Engineer: The target is an SCP2 domain-containing protein from Rugosimonospora: MPDPTVELFDRLARRGHDPFLEQVRGTVRFDLATDAEILYWSVTIDRGNVRVSRDEGDADCIVHTTKARFDRVATGSANAMAMLLRAEMIVHGDVQLLVMLERLLPGPPGARGPQLALGLR

The starting nanobody, numbered sequentially rather than by an antibody scheme, is: QVQLQESGGGLVQAGGSLRLSCAGSGRTSGLFRMAWFRQAPGKEREFVSSISAETSFAVYRDSVKGRFTIARDNAANAVYLQMNSLKPEDTAVYYCAAKRRNSDFAYWGQGTQVTVSS

Co-folded model of the target and the binder:
């Protein structure tokens, strides 16, 4: 079975330079829990260039969620920021980096995402 | 290096509670995660729970969610496992483990026996 999370990070790694990210510098690390282990991906943005690694090193923003929840983000079935607001994704550090990175994530398929009532506080 | 020592195991009736402790000593700065594993007779060692030394984010195997709670005390270099609503299938030797970044769990305690009687 194709792993949508692996496919997402492979696409990010191949993206090349993104002009919207030229003023962005930092690392977001995704810590994705399974029943037996935690899987790690680090996304480093350096003046528009996006790099992806499996390094467990320090990051400016650390994202905690489950692998299953993140698979839905990777396929566009769920929105990362909506998951943060519902506490299905926990963020430590510079959340603005995640906000900037979110524009590179798949959008929701059709109108399915907006059907859920999302409480913002 | 890092030495880990567990305590708090014992015999308890089903539905009861136990609190396991794991004290770390030595070069404990720079540990990335601390965890509990368990091994029942005739079975392979299995993950129970872990906690980030960095963020205190906790992860649980599905079969213990809602019953077990992992907690960390940075000042004491310790991790705890509160085990509630214990079942006979929780009977095992429980091991404390720790890892550094970009490595497997390399530091292990001696284990503590937990026995849950029906």
């Amino acid at each position: 079975m194709p792993d949508p999370t692996v496919e997402l990070f492979d696409r990010l790694a191949r993206r090349g330079h993104d002009p919207f990210l030229e003023q962005v510098r930092g690392t977001v690390r995704f810590d994705l829990a399974t029943d037996a282990e935690i899987l790690y991906w680090s996304v480093t943005i350096d003046r528009g260039n996006v790099r992806v690694s499996r390094d467990e090193g320090d990051a400016d923003c650390i994202v905690h969620t489950t692998k299953a929840r993140f698979d839905r983000v990777a396929t566009g079935s769920a929105n990362a920021m909506a998951m943060l607001l519902r506490a299905e994704m926990i963020v430590h550090g510079d959340v603005q980096l995640l906000v900037m990175l979110e524009r590179l994530l798949p959008g929701p398929p059709g109108a399915r995402g907006p059907q859920l009532a999302l409480g913002l506080r | 290096q890092v030495q880990l020592q567990e305590s708090g195991g014992g015999l308890v009736q089903a539905g009861g509670s136990l609190r396991l402790s794991c004290a770390g000593s030595g070069r404990t700065s720079g540990l990335f995660r601390m965890a509990w594993f368990r091994q029942a007779p005739g079975k392979e060692r299995e993950f129970v729970s872990s906690i980030s030394a960095e963020t205190s984010f906790a992860v649980y195997r599905d079969s213990v969610k809602g019953r077990f709670t992992i907690a960390r005390d940075n000042a004491a270099n310790a991790v705890y496992l509160q085990m509630n609503s214990l079942k006979p299938e929780d009977t095992a030797v429980y091991y404390c483990a720790a890892k550094r970044r970009n490595s497997d769990f390399a530091y292990w305690g001696q284990g503590t026996q937990v026995t849950v009687s029906s």

Analyst: The structures and effects discussed here are computed predictions, plausible but unverified by experiment.

Engineer: Is the T55L/K99Y mutant worse at binding than the starting nanobody?

Analyst: Yes, it is predicted to be far worse. Binder T55 hydrogen-bonds to target H64, and binder K99 forms a salt bridge with target E56. Leucine lacks the hydroxyl and tyrosine the charge, which may explain why no reliable binding arrangement emerges.

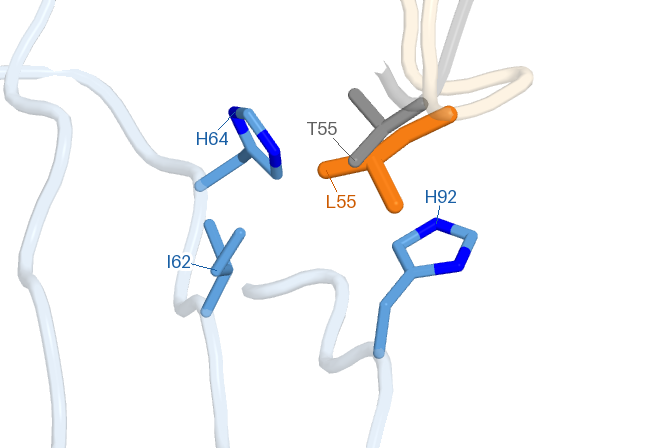
T55L near target I62, H64 and H92, with the old side chain gray, the new one orange and target residues blue. The close-ups each come from a single predicted structure, whose polar contacts are dashed; a bond that most other predictions lack is treated as absent in the text.

Engineer: Does F32N/F57Y outperform the starting nanobody?

Analyst: No, its predicted binding is weaker. Binder F32 rests against target R29, Y40 and E56, whereas asparagine only hydrogen-bonds to E56. Binder Y57 keeps target H64 and adds I90, so the lost aromatic packing at 32 is the likelier cost, though neither edit is isolated.

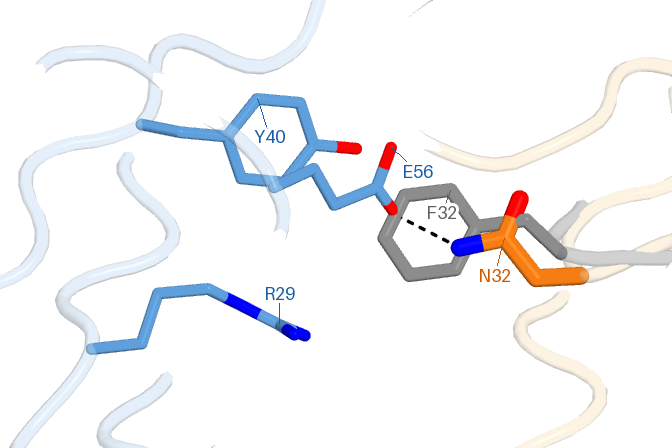
F32N beside target R29, Y40 and E56.

Engineer: What happens to binding when the binder carries G30S/A58P?

Analyst: It is predicted to improve, and this mutant becomes the current lead. Neither position steadily touches the target before or after, but binder F57 now reaches target I90. Replacing glycine and introducing proline both restrict the backbone, so the pair may steady CDR1 and CDR2.

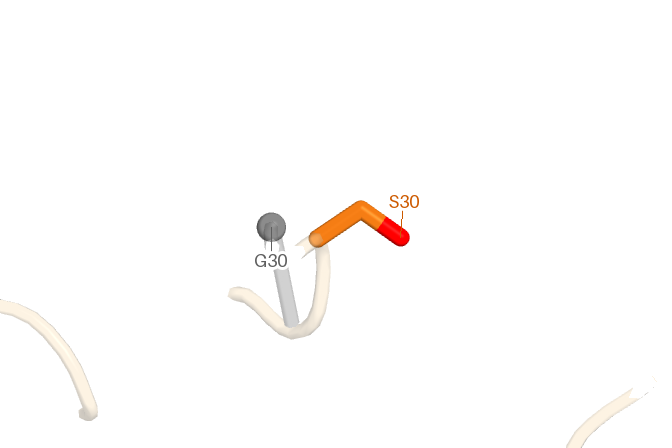
G30S, with no target residue close enough to draw.

Engineer: Is F57Y/S103R worse than the current lead?

Analyst: Yes, modelled binding is far worse, and the nanobody sits differently. Binder F57 lies against target H64 and I90, while tyrosine hydrogen-bonds to H64 and leans on H92. Binder position 103 goes from grazing target E56 to grazing R25.

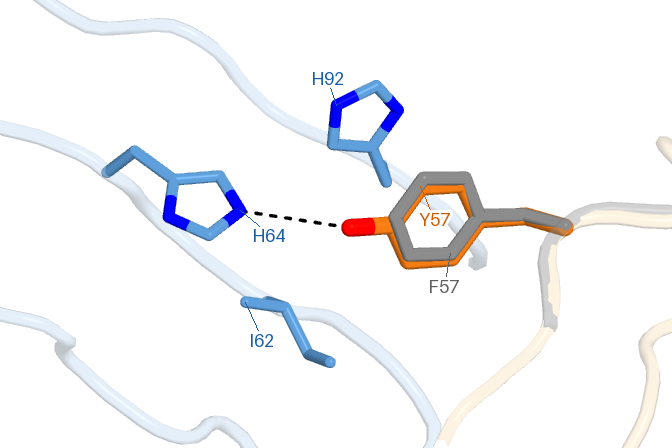
F57Y near target I62, H64 and H92, with the old binder laid onto the new pose.

Engineer: Does F57Y/R100E outperform the current lead?

Analyst: No, it is expected to bind much more weakly. The binder shifts, with Y57 again trading target I90 for H92 and a hydrogen bond to H64. Binder R100 only brushes target E56, and glutamate makes no lasting contact, though its charge may suit that acidic loop poorly.

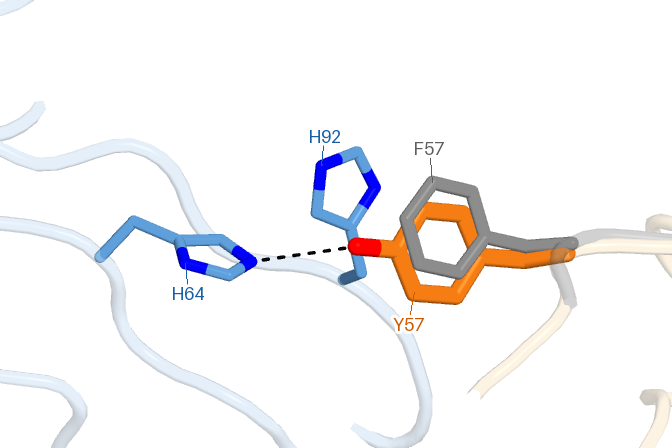
F57Y near target H64 and H92, with the old binder laid onto the new pose.

Engineer: What happens with F57I/R101Y?

Analyst: Predicted binding deteriorates sharply, with no dependable placement. Binder R101 forms a salt bridge with target D58 and hydrogen-bonds to the E56 backbone. Tyrosine cannot supply that charge, and isoleucine removes the ring facing target H64 and I90, so either loss could matter.

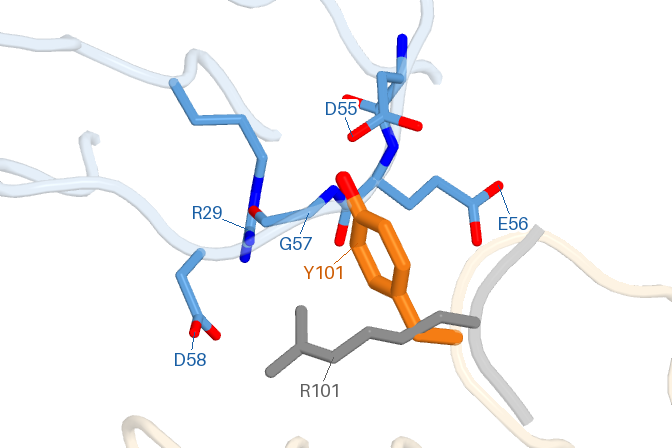
R101Y laid onto the earlier pose, near target R29, D55, E56, G57 and D58.

Engineer: Is F32V/T55A worse than the current lead?

Analyst: Yes, far worse in the prediction, which cannot settle on a complex. Both side chains shrink, probably giving up packing against target R29 and Y40 along with the hydrogen bond to target H64.

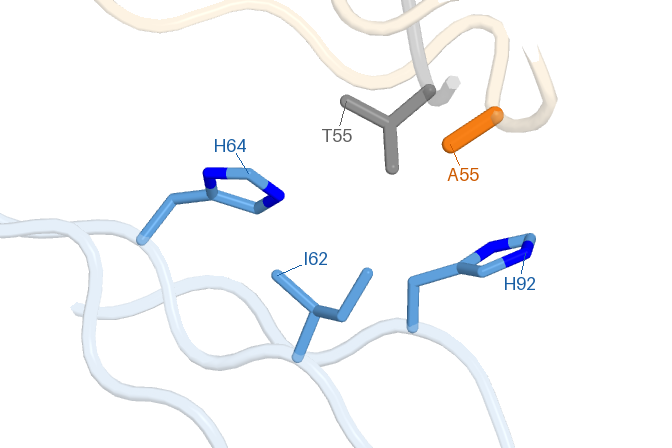
T55A beside target I62, H64 and H92.

Engineer: Does N102S/S103R outperform the current lead?

Analyst: No, its computed binding falls far short. Binder N102 hydrogen-bonds to target D55 and E56, but the mutant docks differently, with both new residues beside target R25. Serine may be too short to hold the original loop, and binder R103 now faces a like charge.

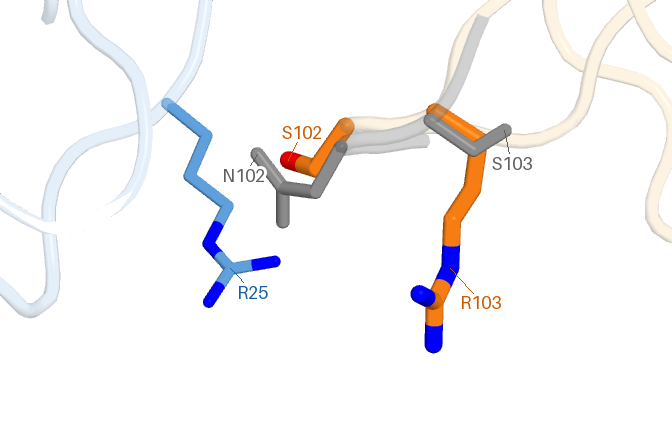
N102S/S103R near target R25, with the old binder laid onto the new pose.

Engineer: What does E54R/F57M do to binding?

Analyst: It is predicted to deteriorate greatly, leaving the pose uncertain. Binder E54 forms a salt bridge with target R29, which arginine would probably repel. Methionine also replaces the flat ring against target H64 and I90 with a flexible chain.

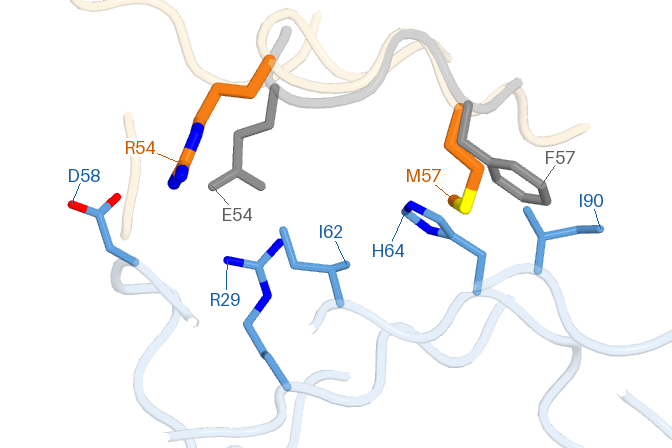
E54R/F57M laid onto the earlier pose, near target R29, D58, I62, H64 and I90.

Engineer: Is T55F/R100K worse than the current lead?

Analyst: Yes, modelled binding is much worse. The nanobody repositions, and neither new residue keeps a steady contact. Lysine preserves the charge at a marginal site, so suspicion falls more on phenylalanine, which is bulky and cannot replace threonine's hydrogen bond to target H64.

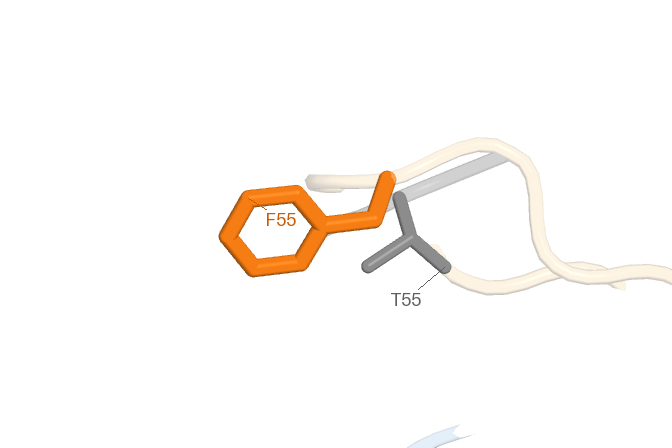
T55F, with the old binder laid onto the new pose and no target residue close enough to draw.

Engineer: Does F57W/V59T outperform the current lead?

Analyst: No, it is predicted to underperform badly, without a convincing pose. Tryptophan may be too large beside target H64 and I90, while threonine brings a hydroxyl to where binder V59 meets the nonpolar target residues A33 and I38.

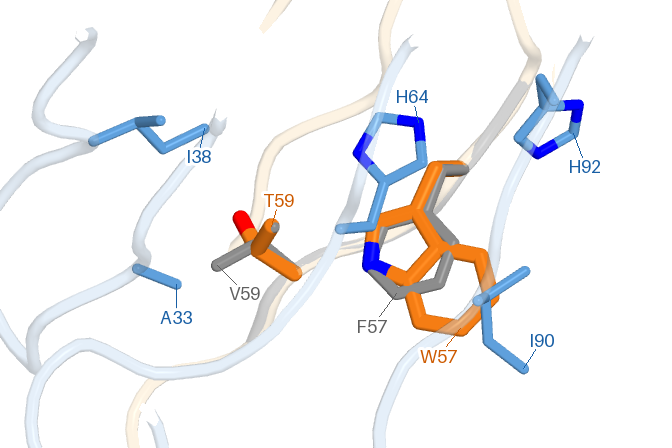
F57W/V59T laid onto the earlier pose, near target A33, I38, H64, I90 and H92.

Engineer: What happens when the binder carries E54D/F57L?

Analyst: Expected binding drops steeply, and no clear complex emerges. The edits look conservative, but aspartate may not reach target R29, and leucine may cover target H64 and I90 less well than a ring.

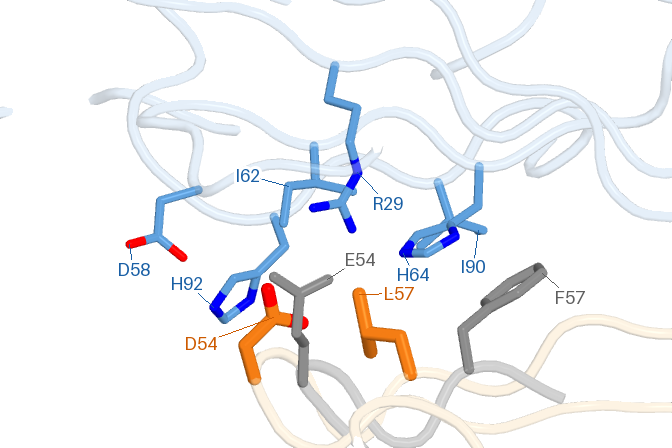
E54D/F57L beside target R29, D58, I62, H64, I90 and H92.

Engineer: Is T55Y/V59F worse than the current lead?

Analyst: Yes, it is predicted to be far worse and cannot be placed reliably. Binder T55 fits against target H64 and H92, and binder V59 against target A33 and I38. Large rings at these sites could hold the surfaces apart.

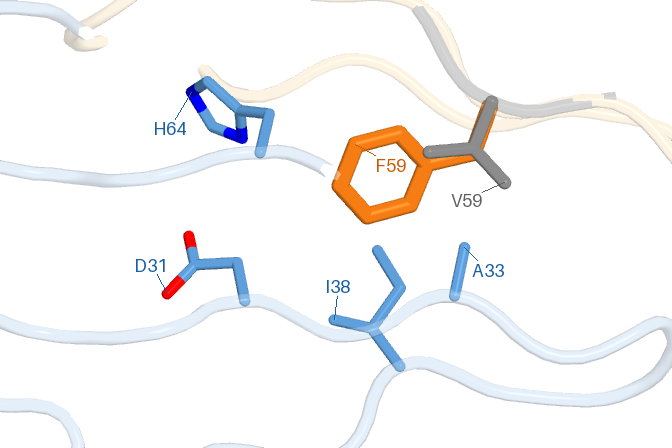
V59F laid onto the earlier pose, near target D31, A33, I38 and H64.

Engineer: Does F32E/F57P outperform the current lead?

Analyst: No, computed binding is much poorer, with the pose unresolved. Both positions lose their aromatic surface. Glutamate would also sit near the negative target E56, and proline may distort CDR2.

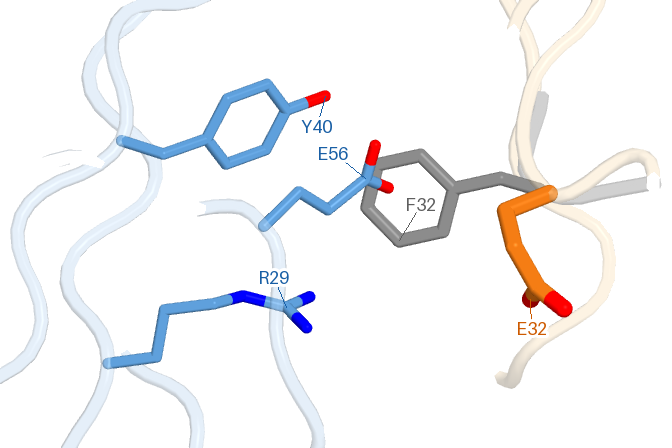
F32E beside target R29, Y40 and E56.

Engineer: What happens with F32R/T55D?

Analyst: Predicted binding deteriorates greatly despite new polar contacts. Binder R32 forms a salt bridge with target D58, and binder D55 hydrogen-bonds to target H64 and H92. However, the arginine lies near target R29, the packing against target Y40 disappears, and binder V59 loses target A33. The new bonds apparently cannot compensate.

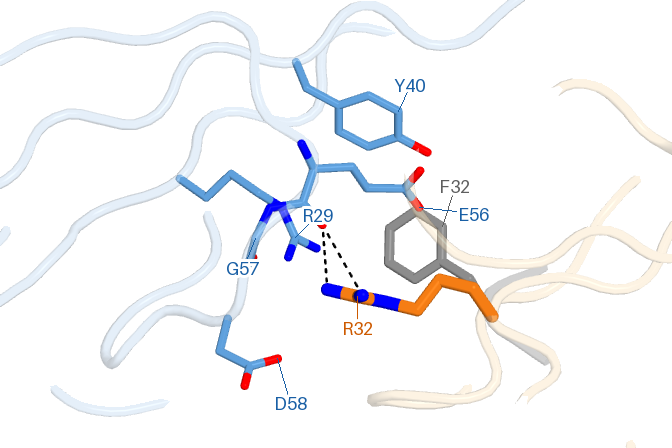
F32R beside target R29, Y40, E56, G57 and D58.

Engineer: Is T55A/R101K worse than the current lead?

Analyst: Yes, modelled binding is far worse, in a different orientation. Alanine loses target H64 and H92, while lysine leaves the target's E56 to D58 stretch and merely skims D94. Charge alone may not replace arginine's hydrogen bonding, although T55A could also explain the decline.

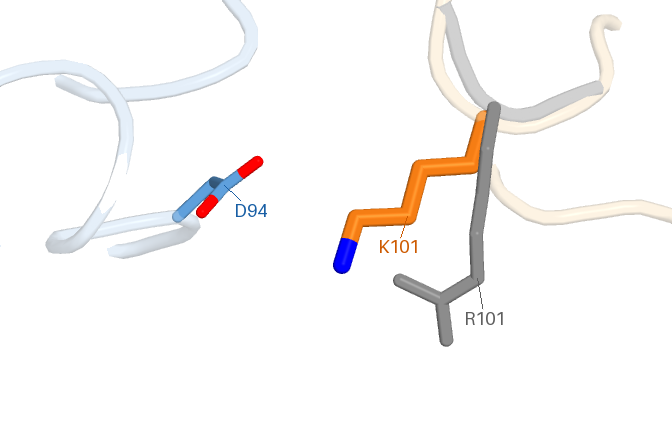
R101K near target D94, with the old binder laid onto the new pose.

Engineer: Does R33N/S56G outperform the current lead?

Analyst: Yes, it is predicted to bind far better and becomes the current lead. Binder R33 rests on target I38, whereas the smaller asparagine hydrogen-bonds to target Y40. Binder position 56 has no steady contact either way, but glycine may let CDR2 settle closer. Binder T55 now also touches target I62, and binder R61 meets target D35. Either edit, or both, could be responsible.

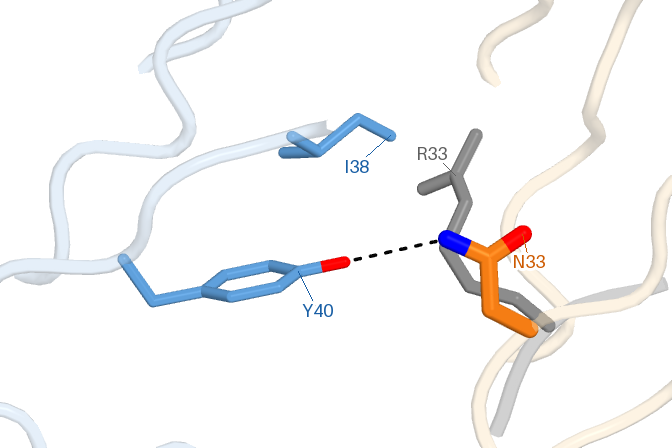
R33N beside target I38 and Y40.

Engineer: Which design is best overall?

Analyst: The G30S/R33N/S56G/A58P mutant, predicted to bind far better than the start, with a confidently modelled interface: QVQLQESGGGLVQAGGSLRLSCAGSGRTSSLFNMAWFRQAPGKEREFVSSISAETGFPVYRDSVKGRFTIARDNAANAVYLQMNSLKPEDTAVYYCAAKRRNSDFAYWGQGTQVTVSS

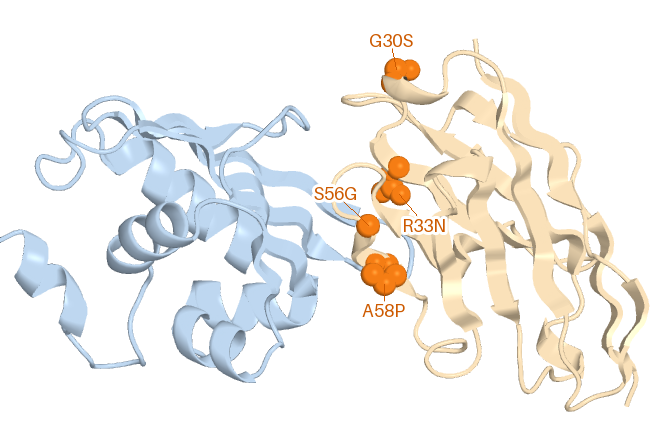
The final complex, with the target pale blue, the binder pale orange and side chains that differ from the start as orange spheres.

Engineer: What does this target want from a binder?

Analyst: Because the edits come in pairs, individual preferences are inferences. Against the target's strands, the predictions favor phenylalanine at binder positions 32 and 57, a small hydrogen-bonding threonine at 55, a compact nonpolar valine at 59, and glutamate at 54 to reach target R29. Against the target's acidic D55 to D58 loop, they favor the positive charges of binder K99 and R101 and the hydrogen bonds of N102. In the framework, binder F47 meets target A36, and binder R61 forms a salt bridge with target D35.

The predictions argue against adding bulk at binder 55 or 59, removing the rings at 32 or 57, or disturbing the salt bridges. They favor keeping that core and adjusting its neighbors, with S30 alongside P58 and N33 alongside G56.